Nanobody mutations at a strand-rich site on TonB

How does a binder grip a surface where nonpolar side chains lie right beside charged ones? This site on the energy transducer TonB from Sphingomonadales presents prolines, leucines and valines along its strands, mixed with acidic residues and bordered by polar loops and a helix that carries an arginine. Covering nonpolar groups is generally favorable, but covering polar ones strips them of water, a cost that new partners must repay.

Target sequence: MAFNLTPGLRRRPDRPAAAPYGPPAPPSSAPGDSERVGTAPNGEPLYAAQWYEEPRAEMLRSYLSTARGPGWGLIACRTAPDFRVEDCVPLDEYPQGSQINRSVLAAAWEFRVRPPRRGGESLVGAWVRIRIDYDLRRQP

Starting nanobody sequence: EVQLVESGGGLVQPGRSLTLSCAASGFTISARAMGWYRQAPGKQRELVAAIIGDLILYADSVKGRFTISRDNAKNSIYLQMNSLRPEDTALYYCAAWDREEGTFYWGQGTQVTVSS

This is the structural model for those sequences.
């Protein structure tokens, strides 16, 4: 028998609000195949990112200087040759209205990430999720 | 219940303008990443314009011709498309990021066709 709902109960009542903390930042190394963490804007899988070369703190600080930290920004990007990313889109930021994601998107041309791996192969052109933290208390 | 409803598509001649609208219900747009995406036949869906907070981002192919805007009172985003070209022909989708599900909500799309 198909699941029956009355007309007034269209939502799934068992879905609680997710915690606001957000997903983890990319590691510099990870074993094995890339973890699928969602769906990219084009409908293809979205994978957790792994740094080829972790962004330098000074570089990120220069882009983040106009943002209201502390907090984080979250973007999705298509991987490209030479460990670059393209076609980045904003996903989320914390705090809301912080403008951290603006700074993260502006910095993205400098990011170097490994393409997702599946079955041992690198998938250049596949999409990755990238979190960047902004922590004012770590100023030199 | 989240819904995104696009409107404003149609057939226009090159060089003309269109305005697309996306009305959102079931959530408040001011706190969400939202955007316009398009998919032409035989191509992948691509970003056209995105808005989150005060951030606005455009694909290079549309900069200077298209303008995204948000009206929080109407819970809607818009895409003003000027100087339309045949290459802009596509199905245009409104999208919103769903942080709880880790994915995008999509509308059904509105067709824009630019042809002589």
């Amino acid at each position: 028998m198909a699941f029956n709902l009355t007309p007034g109960l269209r939502r799934r009542p068992d879905r609680p609000a997710a915690a606001p903390y957000g997903p983890p930042a990319p590691p510099s190394s990870a074993p094995g195949d890339s973890e699928r963490v969602g769906t990219a804007p084009n409908g293809e899988p979205l994978y957790a990112a792994q740094w080829y070369e972790e962004p330098r703190a000074e570089m990120l600080r220069s882009y983040l200087s106009t943002a209201r930290g502390p907090g984080w920004g979250l973007i999705a990007c298509r991987t490209a040759p030479d460990f670059r990313v393209e076609d980045c889109v904003p996903l989320d930021e914390y705090p809301q209205g912080s403008q951290i994601n603006r700074s993260v998107l502006a910095a993205a041309w400098e990011f170097r990430v490994r393409p997702p791996r599946r079955g041992g192969e690198s998938l250049v052109g596949a999409w990755v999720r990238i979190r960047i933290d902004y922590d004012l208390r770590r100023q030199p | 219940e989240v819904q995104l409803v696009e409107s404003g598509g149609g057939l226009v001649q090159p060089g003309r303008s269109l305005t697309l609208s996306c009305a959102a219900s079931g959530f408040t747009i001011s706190a969400r990443a939202m955007g316009w995406y398009r998919q032409a036949p035989g191509k992948q869906r691509e970003l056209v314009a995105a808005i989150i907070g005060d951030l606005i981002l455009y694909a290079d192919s549309v900069k200077g011709r298209f303008t995204i805007s948000r009206d929080n009172a109407k819970n809607s985003i818009y895409l003003q498309m000027n100087s339309l070209r045949p290459e802009d022909t596509a199905l245009y989708y409104c999208a919103a990021w769903d942080r709880e599900e880790g994915t995008f909500y999509w509308g059904q799309g509105t067709q824009v066709t630019v042809s002589s």

All structures and binding outcomes here are computer predictions, not measurements. Residues are numbered sequentially along each chain, without an antibody numbering scheme. Each step is made on, and compared with, the current lead, meaning the best design so far.

1. What happens when D54K reverses a charge in the nanobody's CDR2? Predicted affinity is lower, and the starting design remains the current lead. D54 only grazes target Q99, and the lysine variant cannot be placed on the target with confidence. Target R102 is nearby, so repulsion between positive charges is a plausible cause.

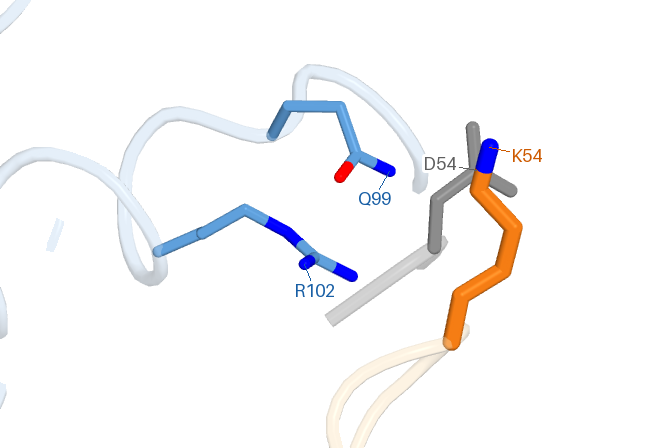
D54K beside target Q99 and R102, with the old side chain in gray, the new one in orange and target residues in blue. Throughout, dashed lines are the polar contacts of just the one model drawn; a bond that most other predictions lack is treated as absent in the text.

2. Can a smaller hydrophobic residue stand in for a CDR3 tryptophan, as in W97I? This variant comes out behind in the prediction, so W97 stays. The tryptophan rests against target L91, whereas isoleucine yields no reliable model of the complex. A short, branched side chain probably cannot cover the leucine as the broad indole ring does.

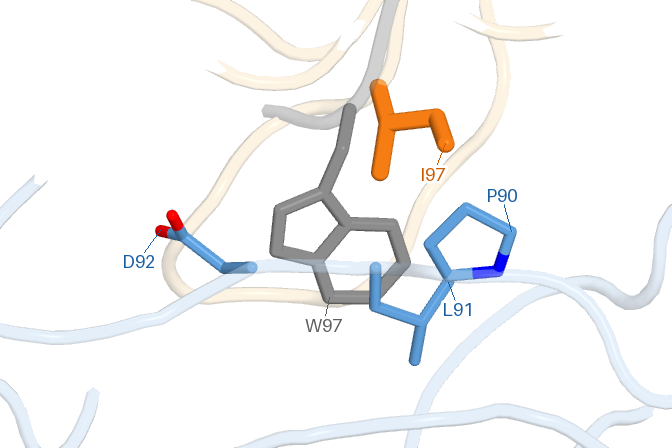
W97I with target P90, L91 and D92.

3. What does T103E, a longer and acidic side chain in CDR3, do? It is expected to enhance affinity and becomes part of the current lead. T103 makes only glancing contact with target T39, while E103 lies against target G38 and T39 and forms a hydrogen bond to the T39 backbone. The added length seems to bring a good hydrogen bond acceptor within reach of the strand.

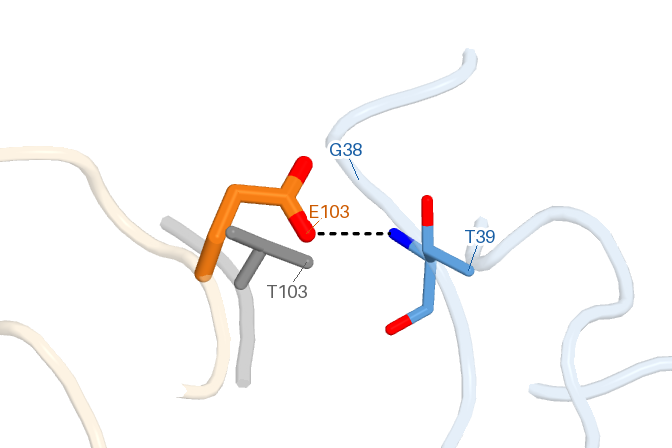
T103E alongside target G38 and T39.

4. And if E103G removes that side chain altogether? The design ranks lower, and the glutamate is kept. Glycine has nothing with which to reproduce the side-chain contacts at target G38 and T39, and the variant's position on the target is uncertain. This fits a useful role for the glutamate, although extra flexibility in the loop could also contribute.

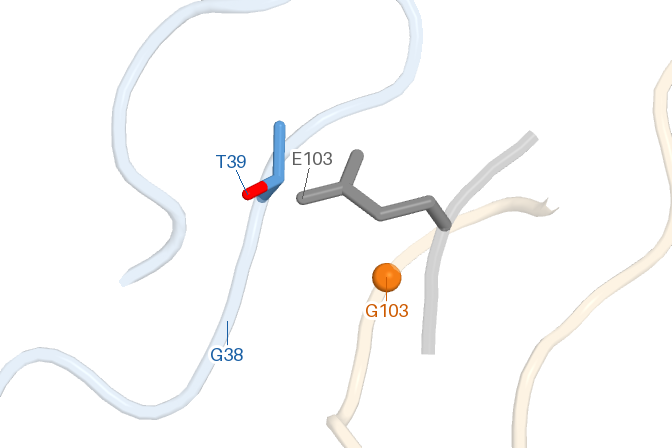
E103G alongside target G38 and T39.

5. How does Y105W, which enlarges an aromatic ring in CDR3, fare? Predicted affinity is much higher, making this the current lead. The contacts do not explain the gain: neither residue touches the target consistently, and the nanobody's E103 even loses its packing against target G38. Tryptophan may help shape or steady CDR3, but that is conjecture.

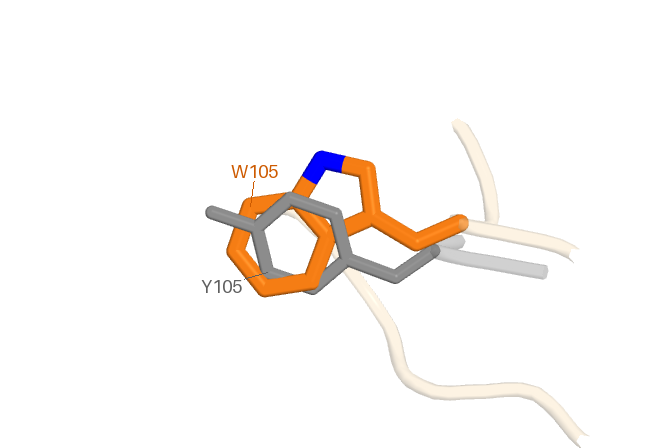
Y105W on the nanobody, with no target residue close enough to be drawn.

6. Does it matter which residue supplies a positive charge in CDR3, as with R99K? Lysine comes out behind in the prediction, so R99 is retained. Arginine forms a salt bridge with target D92, but lysine merely brushes D92 and Q96. Elsewhere, the nanobody's L55 gains contact with target P90 as A33 loses it, and its framework gives up the packing of Q44 on target N42 and the hydrogen bond from R45 to the target's P41 backbone. Arginine's reach and flat guanidinium group probably suit the aspartate in a way that charge alone does not.

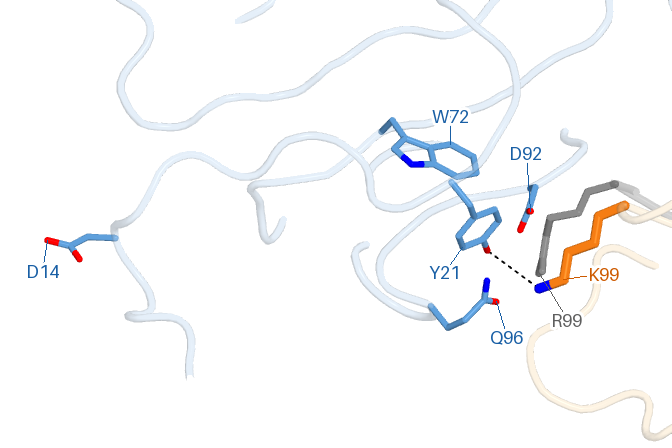
R99K among target D14, Y21, W72, D92 and Q96.

7. What follows when F104L trades a CDR3 ring for an aliphatic side chain? The variant ranks far lower and is set aside. F104 sits against target A40, P41 and L91, spanning nonpolar groups from separate stretches of the chain. With leucine, no dependable binding arrangement emerges, which suggests that this spot needs the breadth of a ring as well as its hydrophobicity.

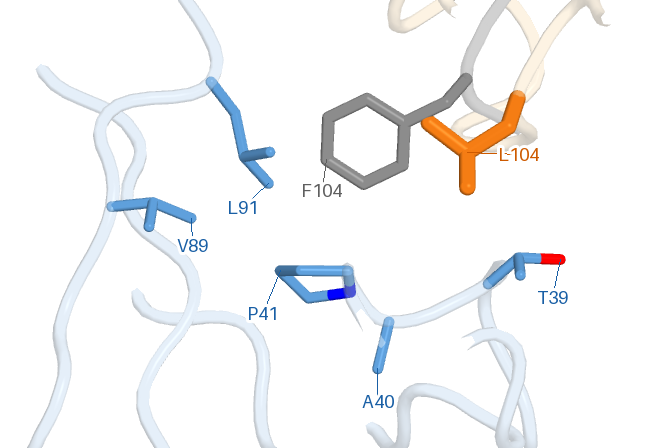
F104L with target T39, A40, P41, V89 and L91.

8. What is the effect of putting a charge into CDR2 with L57K? Predicted affinity is essentially unchanged, and the current lead keeps L57. The leucine lightly touches target C88 and P90, while lysine donates a hydrogen bond to the C88 backbone. The nanobody's L55 also picks up target P90, but its A33 and W97 lose target P90 and L46, respectively. These changes may cancel, or the new bond may be worth little more than the bonds to water it replaces.

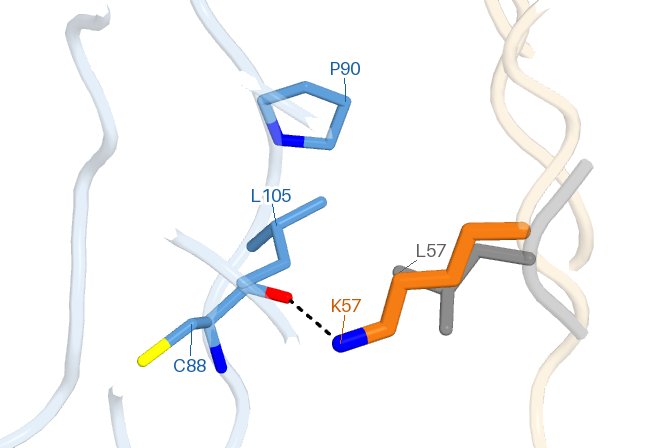
L57K near target C88, P90 and L105.

9. How does the interface respond to A33S, which adds a hydroxyl in CDR1? The mutation is expected to reduce affinity sharply and is not carried forward. In the current lead, the methyl group of A33 meets target P90, and the serine variant has no trustworthy placement. A likely reason is that a hydroxyl pressed against a nonpolar surface sheds water without finding a new partner.

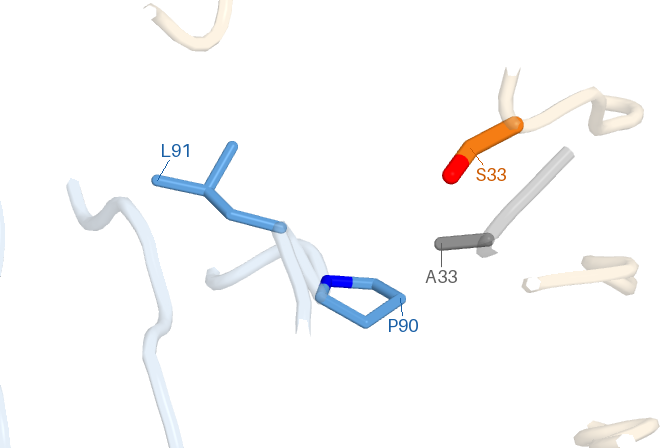
A33S next to target P90 and L91.

10. What about F104Y, which keeps the CDR3 ring and gives it a hydroxyl? It ranks lower, leaving F104 in place. Tyrosine still contacts target A40, P41 and L91, so the visible differences lie elsewhere. Target P90 gains the nanobody's L55 and loses its A33, while framework Q44 stops packing against target N42 and R45 loses its bond to the target's P41 backbone. Accommodating the hydroxyl may nudge the nanobody enough to loosen those contacts.

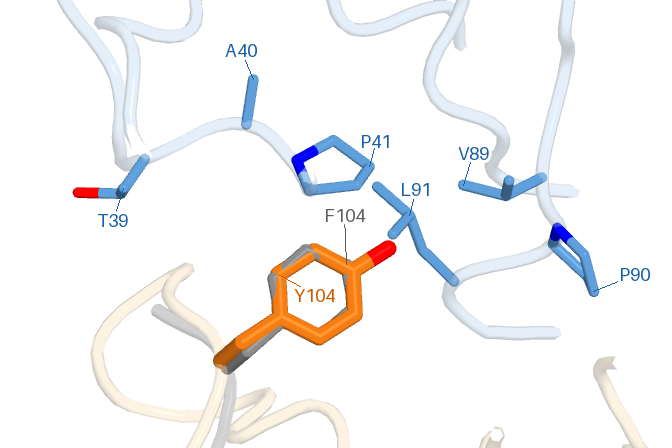
F104Y with target T39, A40, P41, V89, P90 and L91.

11. How does W97I behave now that the current lead carries T103E+Y105W? It comes out far behind in the prediction, and tryptophan again stays. Here W97 lies against target L46 as well as L91, and isoleucine once more leaves the complex poorly defined. The drop is larger than in step 2, perhaps because the ring now has more packing to lose.

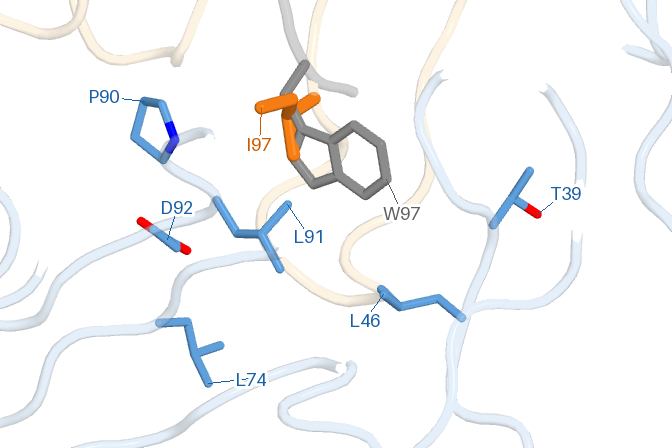
W97I among target T39, L46, L74, P90, L91 and D92.

12. What changes when D54E lengthens the CDR2 acid without altering its charge? Predicted affinity is lower, so aspartate remains. In the current lead, D54 forms a salt bridge with target R102, whereas E54 makes a hydrogen bond to target Q99. The extra methylene appears to carry the carboxylate away from the arginine, and renewed packing of the nanobody's E103 against target G38 does not make up the difference.

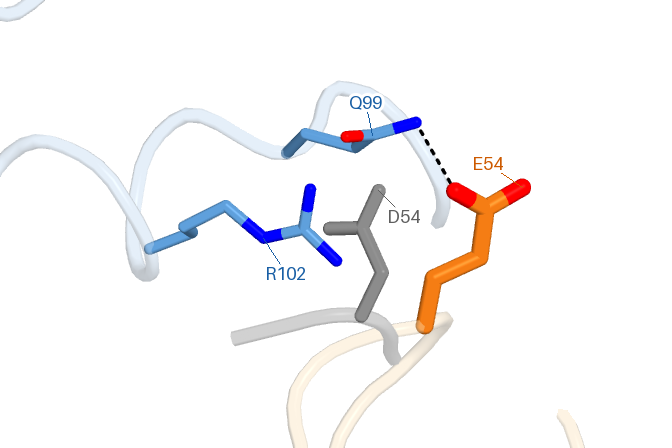
D54E beside target Q99 and R102.

13. And what of D54R, a long, positive side chain at the same position? It ranks much lower and is dropped. The salt bridge to target R102 disappears, and arginine only skims target Q99. The nanobody also loses the packing of Q44 on target N42 and the bond from R45 to the target's P41 backbone. Taken with the lysine and glutamate results, this suggests that both negative charge and short length matter here.

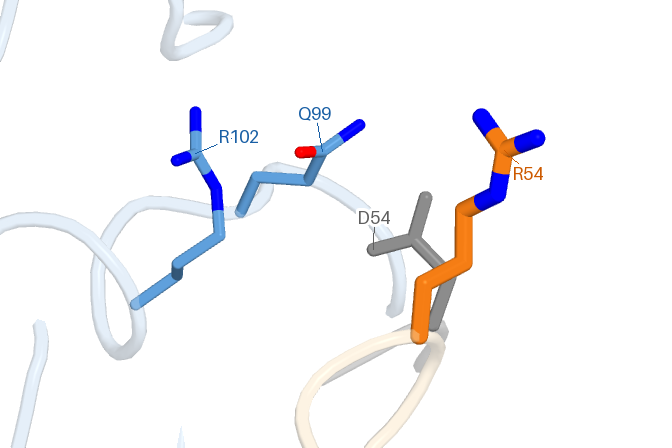
D54R beside target Q99 and R102.

14. What comes of E100Y, which replaces a CDR3 acid with an aromatic residue? It is expected to reduce affinity greatly, and the current lead stands. E100 has no persistent target contact, while Y100 makes a backbone hydrogen bond to target R129 and the whole nanobody shifts. Its L47 and L57 gain packing on target P90, and its L55 on target E93. However, its A31 and A33 come away from target Q96 and P90, and its Q44 loses a hydrogen bond to target N42. The new contacts apparently belong to a poorer overall fit.

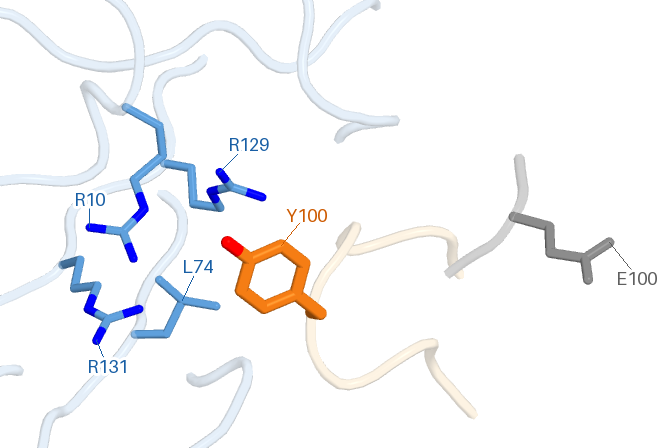
E100Y with target R10, L74, R129 and R131, the old nanobody laid onto the new pose.

15. Does moving a side-chain branch in CDR2, through I52L, make a difference? The variant comes out far ahead in the prediction and becomes the current lead. Leucine touches the same target residues as isoleucine: P90, D92, E93 and N101. Elsewhere, the nanobody's L55 gains target P90, and its E103 regains both the packing on target G38 and the bond to the T39 backbone, while its A33 and W97 lose target P90 and L46. Branching farther from the backbone may let the surfaces settle together better, though the contacts alone do not account for so large a gain.

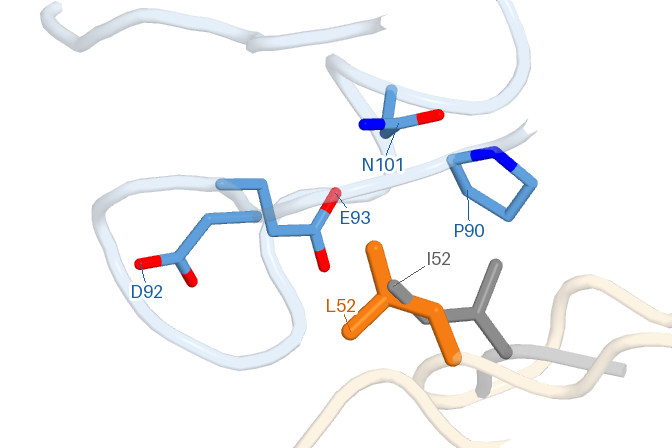
I52L with target P90, D92, E93 and N101.

The best design of the series carries I52L+T103E+Y105W, and its predicted affinity is far higher than that of the starting nanobody. Its interface is modelled with confidence.

Final sequence: EVQLVESGGGLVQPGRSLTLSCAASGFTISARAMGWYRQAPGKQRELVAAILGDLILYADSVKGRFTISRDNAKNSIYLQMNSLRPEDTALYYCAAWDREEGEFWWGQGTQVTVSS

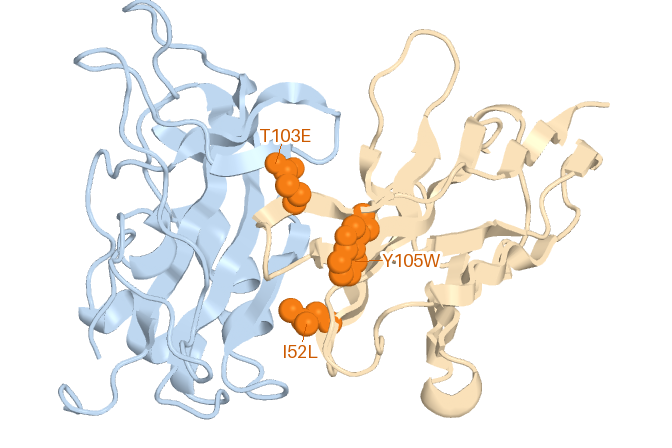
The whole final complex, with the target in pale blue, the nanobody in pale orange and the side chains changed by I52L+T103E+Y105W as orange spheres.

What, then, does this target want from a binder? The predictions favor close nonpolar cover of target P41, V89, P90 and L91. In the nanobody, that means a broad tryptophan at 97, an unsubstituted phenyl ring at 104, a small alanine at 33 and leucine in preference to isoleucine at 52, with Y37, L47, A50, L55 and W106 completing the cover. Tryptophan is also strongly favored over tyrosine at 105, despite having no steady contact with the target.

Around that core, the predictions favor polar side chains of a particular reach: arginine at 99 for target D92, glutamate at 103 for target T39, and aspartate at 54, which lies near target R102 and bonds to target Q99 in the final model. Framework Q44 and R45 add hydrogen bonds to target P41, N42 and E44. The predictions disfavor aliphatic replacements for the rings at 97 and 104, added hydroxyls at 33 and 104, a positive or longer side chain at 54, lysine at 99, glycine at 103, and a tyrosine at 100 that shifts the nanobody on the target.